Client: Which surface of the target does the binder cover?

Consultant: A stretch of strands and neighbouring loops on VirK protein from Aquicella, rich in tyrosines and dotted with basic side chains. The structures and outcomes here all come from prediction, with no binding measured.

Client: The target sequence is: MKIHSIGLKAAALVTGFISPVCMASQALTSYDQLLQALHQGDDVKAIVYFDKCVLKPLPGIKMLKAESDTGGTSTRINFSIFSHYKVKTDAGQERYVIATSNTILTEHAALGLVHAYGRLRVYEDNSAEFHAAYYDAKTYALKGGANYLCRISSGADDGAVVLKE
The starting design, a 76-residue minibinder, is: SEEEAKEAILEILQMMYMVVDVAQNELEQMLMQAQNGGDDDDDDDDDDMSPEEIEDLINALDYIDDALMELMQQLQ

Predicted structure:
Amino acid sequence: MKIHSIGLKAAALVTGFISPVCMASQALTSYDQLLQALHQGDDVKAIVYFDKCVLKPLPGIKMLKAESDTGGTSTRINFSIFSHYKVKTDAGQERYVIATSNTILTEHAALGLVHAYGRLRVYEDNSAEFHAAYYDAKTYALKGGANYLCRISSGADDGAVVLKE
Amino acid sequence: SEEEAKEAILEILQMMYMVVDVAQNELEQMLMQAQNGGDDDDDDDDDDMSPEEIEDLINALDYIDDALMELMQQLQ
């Protein structure tokens, strides 16, 4: 019997394989892709580059654009909770929107301690709106804000809202 | 004076805009919860707002927000 050569195979074997399939971050380039990803339970992040949006100031309210060393300000917002509903446009047409919002208490360089509210709305035509408002931490007086009219990036440098899962 | 009255009205309009903005944020949150609340469904509770009622209020507050912005713009 020769099988007694000791093969220590350790065997290890391992195996290994495998790693996780790395879920590389995927760019989503449209409202439809966003909606499908969210309905499948995917985590989706948005990065909004305000320099690529059209600024709509709030009348009578101080506009706040902090100069940024990166060529403008940007922000991140997650669709961890979102809503999907119909809204009316200025022309009275109805269209669907996917929306998410967040409020945080933070120190603003120009305004001091504020509640910073951000809301992103993404529309069926791949347009988007970001609404920013800063409220005094104690009195809730509106101290600044702006609306930004933006578009979803198609994966090129063509839109301000970059969506990744 | 006329300028003092305009400033007072602007301050009132800005306070109204703030209340509307906070209410919209709360309604958006309520809608997100109503659409993502897979836990228990409510039982019924006659006082709960339906998703459609929440949507209607969001749209109504969008309209009011636009009107407040137009008024503030005319008075500045």
């Amino acid at each position: 019997m020769k099988i007694h050569s000791i093969g220590l195979k350790a065997a290890a074997l391992v195996t290994g394989f495998i790693s996780p399939v790395c879920m590389a971050s995927q760019a989503l380039t449209s409202y439809d892709q966003l909606l499908q990803a969210l309905h499948q339970g995917d985590d989706v992040k948005a990065i909004v580059y305000f320099d690529k949006c059209v600024l709509k100031p709030l009348p009578g309210i101080k506009m706040l654009k902090a100069e940024s060393d990166t060529g403008g300000t940007s922000t991140r917002i997650n669709f961890s909770i979102f809503s999907h509903y119909k809204v009316k446009t200025d022309a009275g047409q109805e269209r669907y929107v996917i929306a998410t919002s967040n409020t945080i208490l933070t120190e603003h360089a120009a305004l001091g301690l504020v509640h910073a509210y951000g809301r992103l709305r993404v529309y069926e035509d791949n347009s988007a709106e970001f609404h920013a408002a800063y409220y005094d931490a104690k009195t809730y007086a509106l101290k600044g804000g702006a609306n930004y009219l933006c578009r979803i990036s198609s994966g090129a440098d063509d839109g301000a809202v970059v969506l990744k899962e | 004076s006329e300028e003092e009255a305009k400033e007072a009205i602007l301050e009132i309009l800005q306070m109204m805009y703030m209340v509307v903005d906070v209410a919209q944020n709360e309604l958006e949150q309520m809608l997100m919860q109503a659409q993502n609340g897979g836990d228990d469904d409510d039982d019924d509770d006659d006082d709960d707002m339906s998703p459609e009622e929440i949507e209607d209020l969001i749209n109504a507050l969008d309209y009011i927000d636009d009107a407040l912005m137009e008024l503030m713009q005319q008075l500045q």

The first mutant is E28R+Q35H+I58T. Binder E28 hydrogen-bonds to target Y85 and forms a salt bridge with R121, Q35 bonds to the H84 backbone, and I58 rests on Y85. Would it bind better or worse?

Consultant: Far worse, the prediction says, with no reliable placement on the target. An arginine facing target R121 probably turns attraction into repulsion, though the other changes may contribute. The starting design remains the incumbent, our best so far.

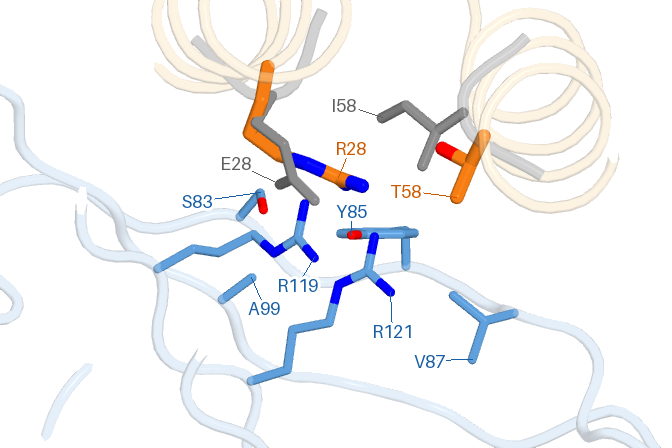
E28R and I58T overlaid on the starting pose near target Y85 and R121, with old side chains gray, new ones orange and target residues blue. The close-ups each come from a single predicted structure, whose polar contacts are dashed; a bond that most other predictions lack is treated as absent in the text.

Client: In helix 1, N25 hydrogen-bonds to target S101 and T103 and lies against Y117. In helix 2, M69 touches target P59. Does N25T+M69E hurt binding?

Consultant: No, it is predicted to help greatly, and becomes the incumbent. T25 hydrogen-bonds to target S101 and Y117, while E69 still touches P59. Threonine's short reach may seat the helix better, since binder D21 gains a bond to Y117, but the credit belongs to the pair.

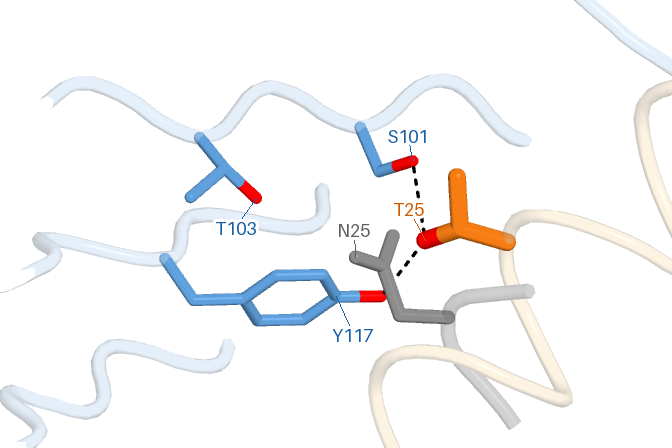
N25T beside target S101, T103 and Y117.

Client: M32 lies on target I81 and F82, and E55 on Y85 and K86. M32P+E55D: keep or toss?

Consultant: Toss; modelled binding worsens. Both new residues only graze the target. Proline tends to disrupt a helix, and aspartate may be too short to reach.

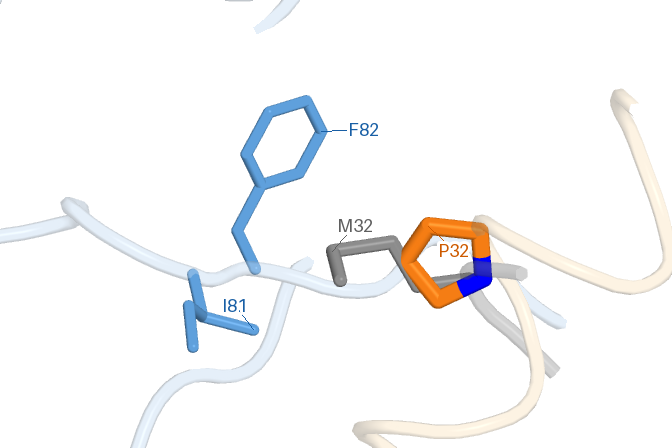
M32P beside target I81 and F82.

Client: D21 forms a salt bridge with target R119 and hydrogen-bonds to Y117, H131 and Y135. N59 touches target V87 and bonds to the K86 and K88 backbone. I64 has no steady contact. Indicate whether D21N+N59Q+I64A raises, lowers or preserves binding.

Consultant: It lowers predicted binding sharply. N21 keeps the hydrogen bonds but loses the salt bridge, and Q59 lets go of target K86 and V87. The missing charge is a plausible cause, though not an isolated one.

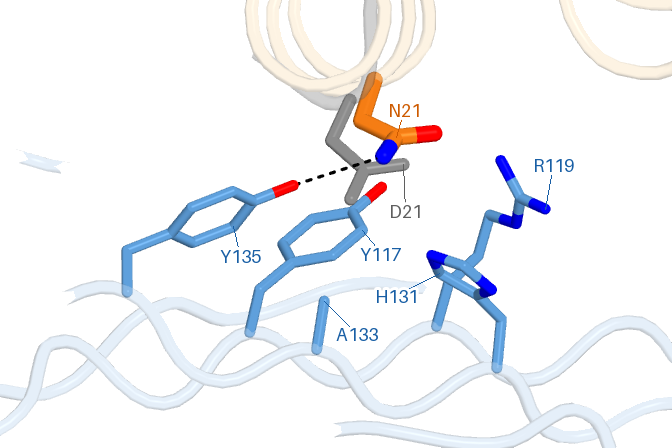
D21N among target Y117, R119, H131 and Y135.

Client: D21H+L31V+E69D changes that same aspartate, plus L31, which rests on target Y85, and E69, on P59. Does it improve on the incumbent?

Consultant: No, computed binding declines steeply, and the binder finds no trustworthy position. Histidine is bulkier and lacks the negative charge, so it may suit target R119 poorly. This says little about the other changes individually.

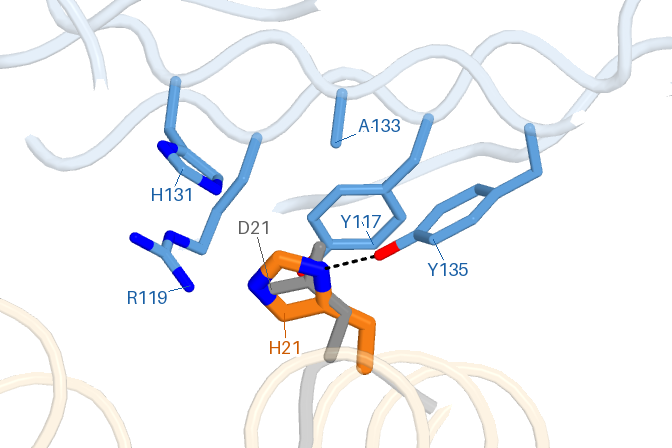
D21H with target Y117, R119, H131 and Y135.

Client: Y17 nestles against target L58, H131, Y135 and L142, M18 meets Y135 and Y140, and M72 skims P59 and G60. Better or worse after Y17K+M18F+M72E?

Consultant: Worse, in the model. K17 only brushes target Y135 and L142, and E72 makes no lasting contact, although F18 adds H115. A flexible, charged lysine probably replaces a ring poorly on this largely nonpolar patch.

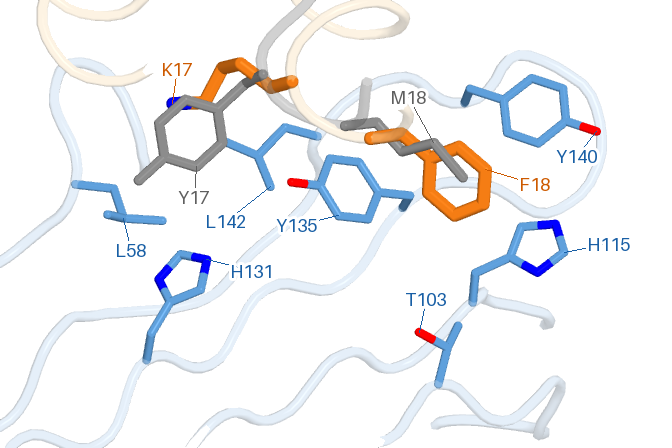
Y17K and M18F near target L58, H115, Y135, Y140 and L142.

Client: Q14 hydrogen-bonds to the target's G60 backbone and touches L142, while D21 pairs with R119. Does Q14S+D21N hurt?

Consultant: Yes, it badly hurts predicted binding. S14 keeps target L142 but loses G60, and N21 again gives up the salt bridge. Both mutants carrying D21N fall far, which suggests the charge matters beyond hydrogen bonding.

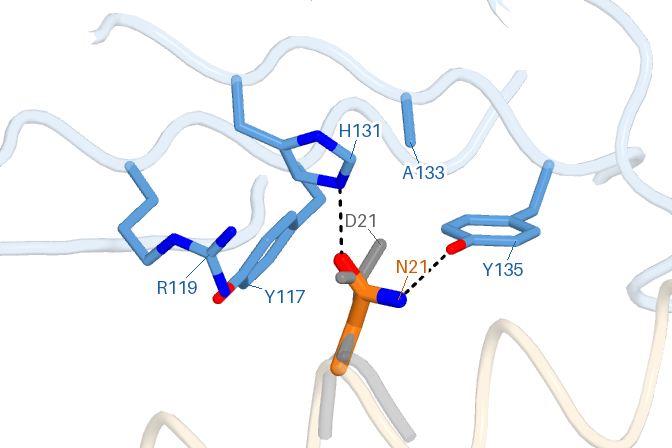
D21N beside target R119, Y117, H131 and Y135.

Client: L31 and E55 both lean on target Y85, and E55 on K86 too. Keep or toss L31F+E55Y?

Consultant: Toss; expected binding is much worse. F31 shifts to target S83, Y55 retains only Y85, and binder E28 loses its hold on Y85. The added rings may crowd that tyrosine.

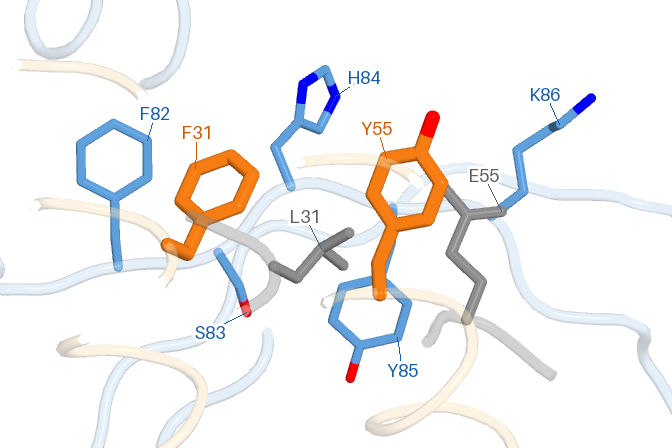
L31F and E55Y around target S83, Y85 and K86.

Client: Take D21 at target R119, M32 on I81 and F82, and D39, a loop residue without steady contact. Does D21Q+M32F+D39S raise, lower or preserve binding?

Consultant: It lowers it in the prediction. F32 keeps methionine's partners and S39 stays clear of the target. Q21 still bonds to target H131 and Y135 but loses the salt bridge and the bond to Y117, making it the likeliest cause.

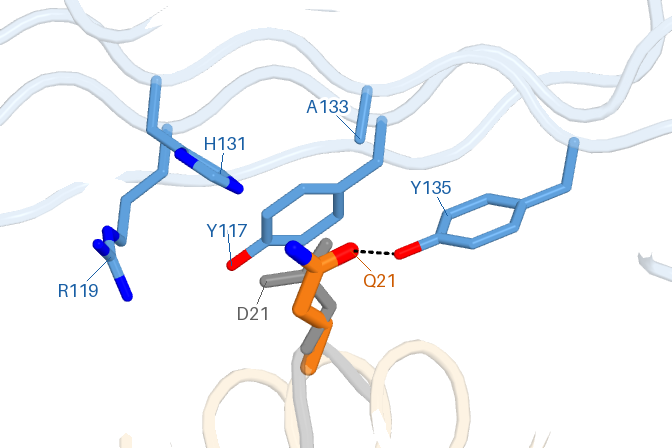
D21Q among target Y117, R119, H131 and Y135.

Client: L10 just grazes target G60, and E55 lies along Y85 and K86. Is L10M+E55R an improvement over the incumbent?

Consultant: No, modelled binding declines. Both new residues keep the same neighbours, but binder N59 loses its bond to the target's K86 backbone. A positive charge beside that lysine may be unwelcome.

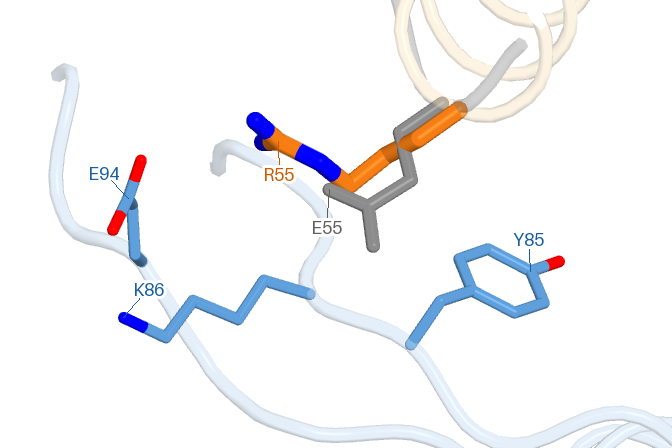
E55R near target Y85, K86 and E94.

Client: L10V+L10's neighbour one turn along, Q14V, make the mutant L10V+Q14V. L10 skims target G60, while Q14 bonds to its backbone. Better or worse?

Consultant: Worse, apparently, going by the prediction. V10 has no steady contact. V14 touches target I61 and L142, but its side chain cannot hydrogen-bond. Binder Y17 also slips off H131 and Y135, so this end of the helix may shift.

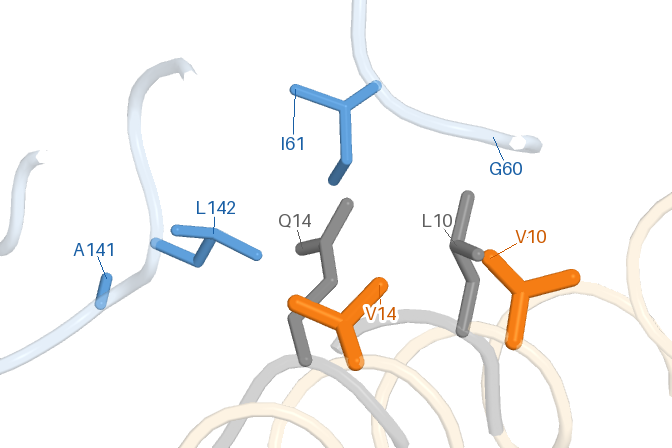
L10V and Q14V near target G60, I61 and L142.

Client: L10R+Y17F alters the light touch on target G60 and the ring against L58, H131, Y135 and L142. Does it hurt?

Consultant: No, predicted binding is essentially unchanged, and the incumbent stays. R10 makes no lasting contact, while F17 still lies on target Y135 and L142. The ring seems to matter more than its hydroxyl.

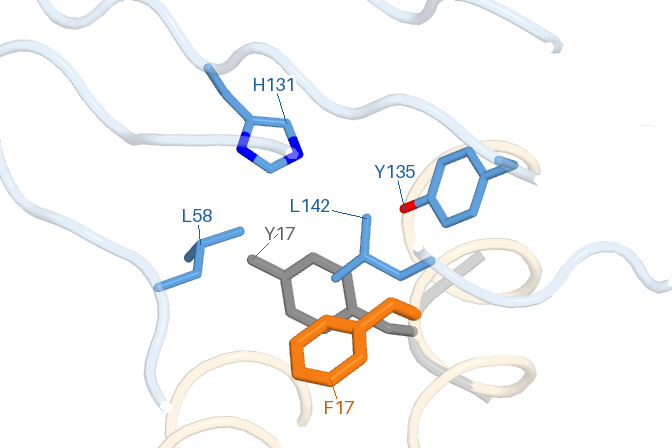
Y17F with target L58, H131, Y135 and L142.

Client: With L10 at the edge of target G60 and M32 on I81 and F82, is L10F+M32R a keep or a toss?

Consultant: Either; computed binding is about the same, so nothing is carried forward. F10 sits clear of the target. R32 still touches target F82, perhaps because its long stem can stand in for methionine.

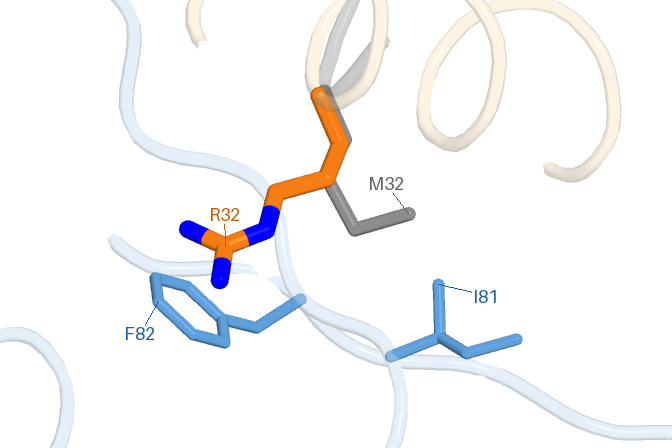
M32R beside target I81 and F82.

Client: L31 rests on target Y85, N59 touches V87 and bonds to the K86 and K88 backbone, and D62 forms a salt bridge with R121. Indicate what L31V+N59Y+D62Y does to binding.

Consultant: It raises predicted binding, making this the incumbent. V31 keeps target Y85, and Y59 lies on V87 and K88. Y62 packs against V87 and R121 and hydrogen-bonds to Y85 and R121. Broader packing plausibly outweighs the lost polar contacts, especially as binder E28 still supplies R121 with a countercharge. No change can claim the gain alone.

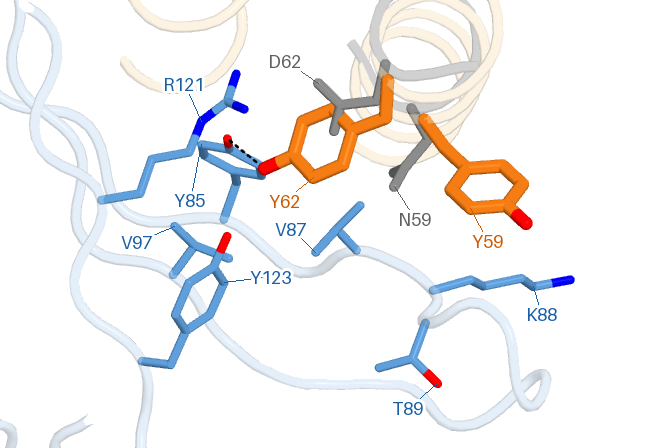
N59Y and D62Y against target Y85, V87, K88 and R121.

Client: Q14 now bonds to the backbone of target G60 and L142, Y59 covers V87 and K88, and Q73 touches target P59. Does Q14W+Y59N+Q73Y bind better than the incumbent?

Consultant: No, expected binding drops heavily, and no dependable complex emerges. Tryptophan may be too large between the target's loops. The return to N59 seems insufficient to explain this, since earlier designs dock with it.

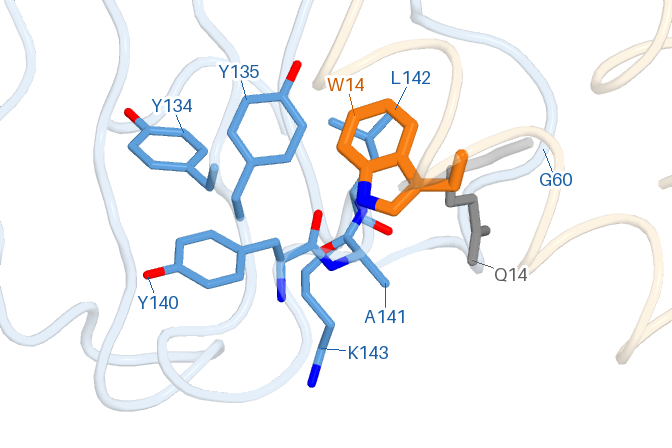
Q14W overlaid on the incumbent's pose near target G60, A141 and L142.

Client: Y17 packs against target Y135 and L142 among others, while E28 and Y62 both engage Y85 and R121. Better or worse after Y17R+E28L+Y62W?

Consultant: Far worse, by prediction, with the binder's placement left uncertain. The mutant removes a ring at 17, a charge at 28 and a hydroxyl at 62, and any of these could be responsible.

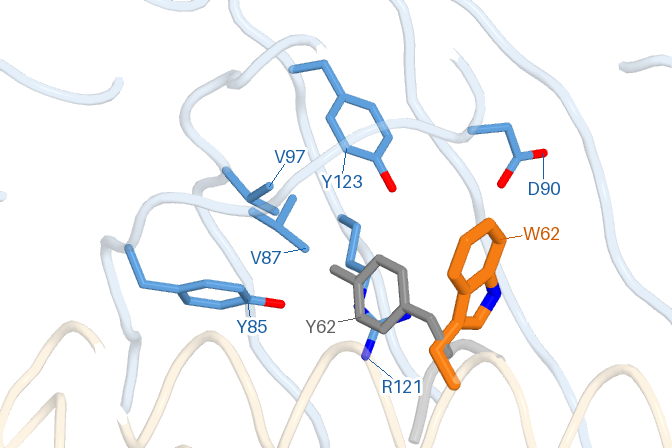
Y62W overlaid on the incumbent's pose near target Y85, V87 and R121.

Client: Which design is best overall?

Consultant: The one carrying N25T+L31V+N59Y+D62Y+M69E. It is predicted to bind far better than the start, with a confidently modelled interface.

Its sequence is: SEEEAKEAILEILQMMYMVVDVAQTELEQMVMQAQNGGDDDDDDDDDDMSPEEIEDLIYALYYIDDALEELMQQLQ

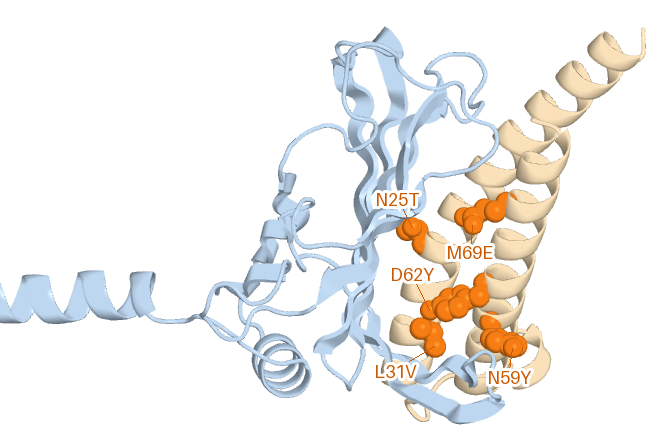
The final complex, with the target pale blue, the binder pale orange and side chains that differ from the start as orange spheres.

Client: What does this target want from a binder?

Consultant: On helix 1, the predictions favor acids facing the target's arginines: D21 at R119 and E28 at R121. They also favor glutamine at 14 to reach the G60 backbone, an aromatic ring at 17 against Y135 and L142, and a small hydroxyl-bearing residue at 25 for S101 and Y117.

On helix 2, they favor glutamate at 55 beside target Y85 and K86, and tyrosines at 59 and 62 over V87. Binder V31 and E69 accompany the gains, though their own contributions are unknown. Position 10 looks tolerant, and 32 accepts arginine.

Because the changes come in groups, the warnings are inferences: avoid removing the negative charge at 21 or 28, putting a basic residue at 17 or 55, placing proline at 32, or crowding target Y85 with rings at both 31 and 55.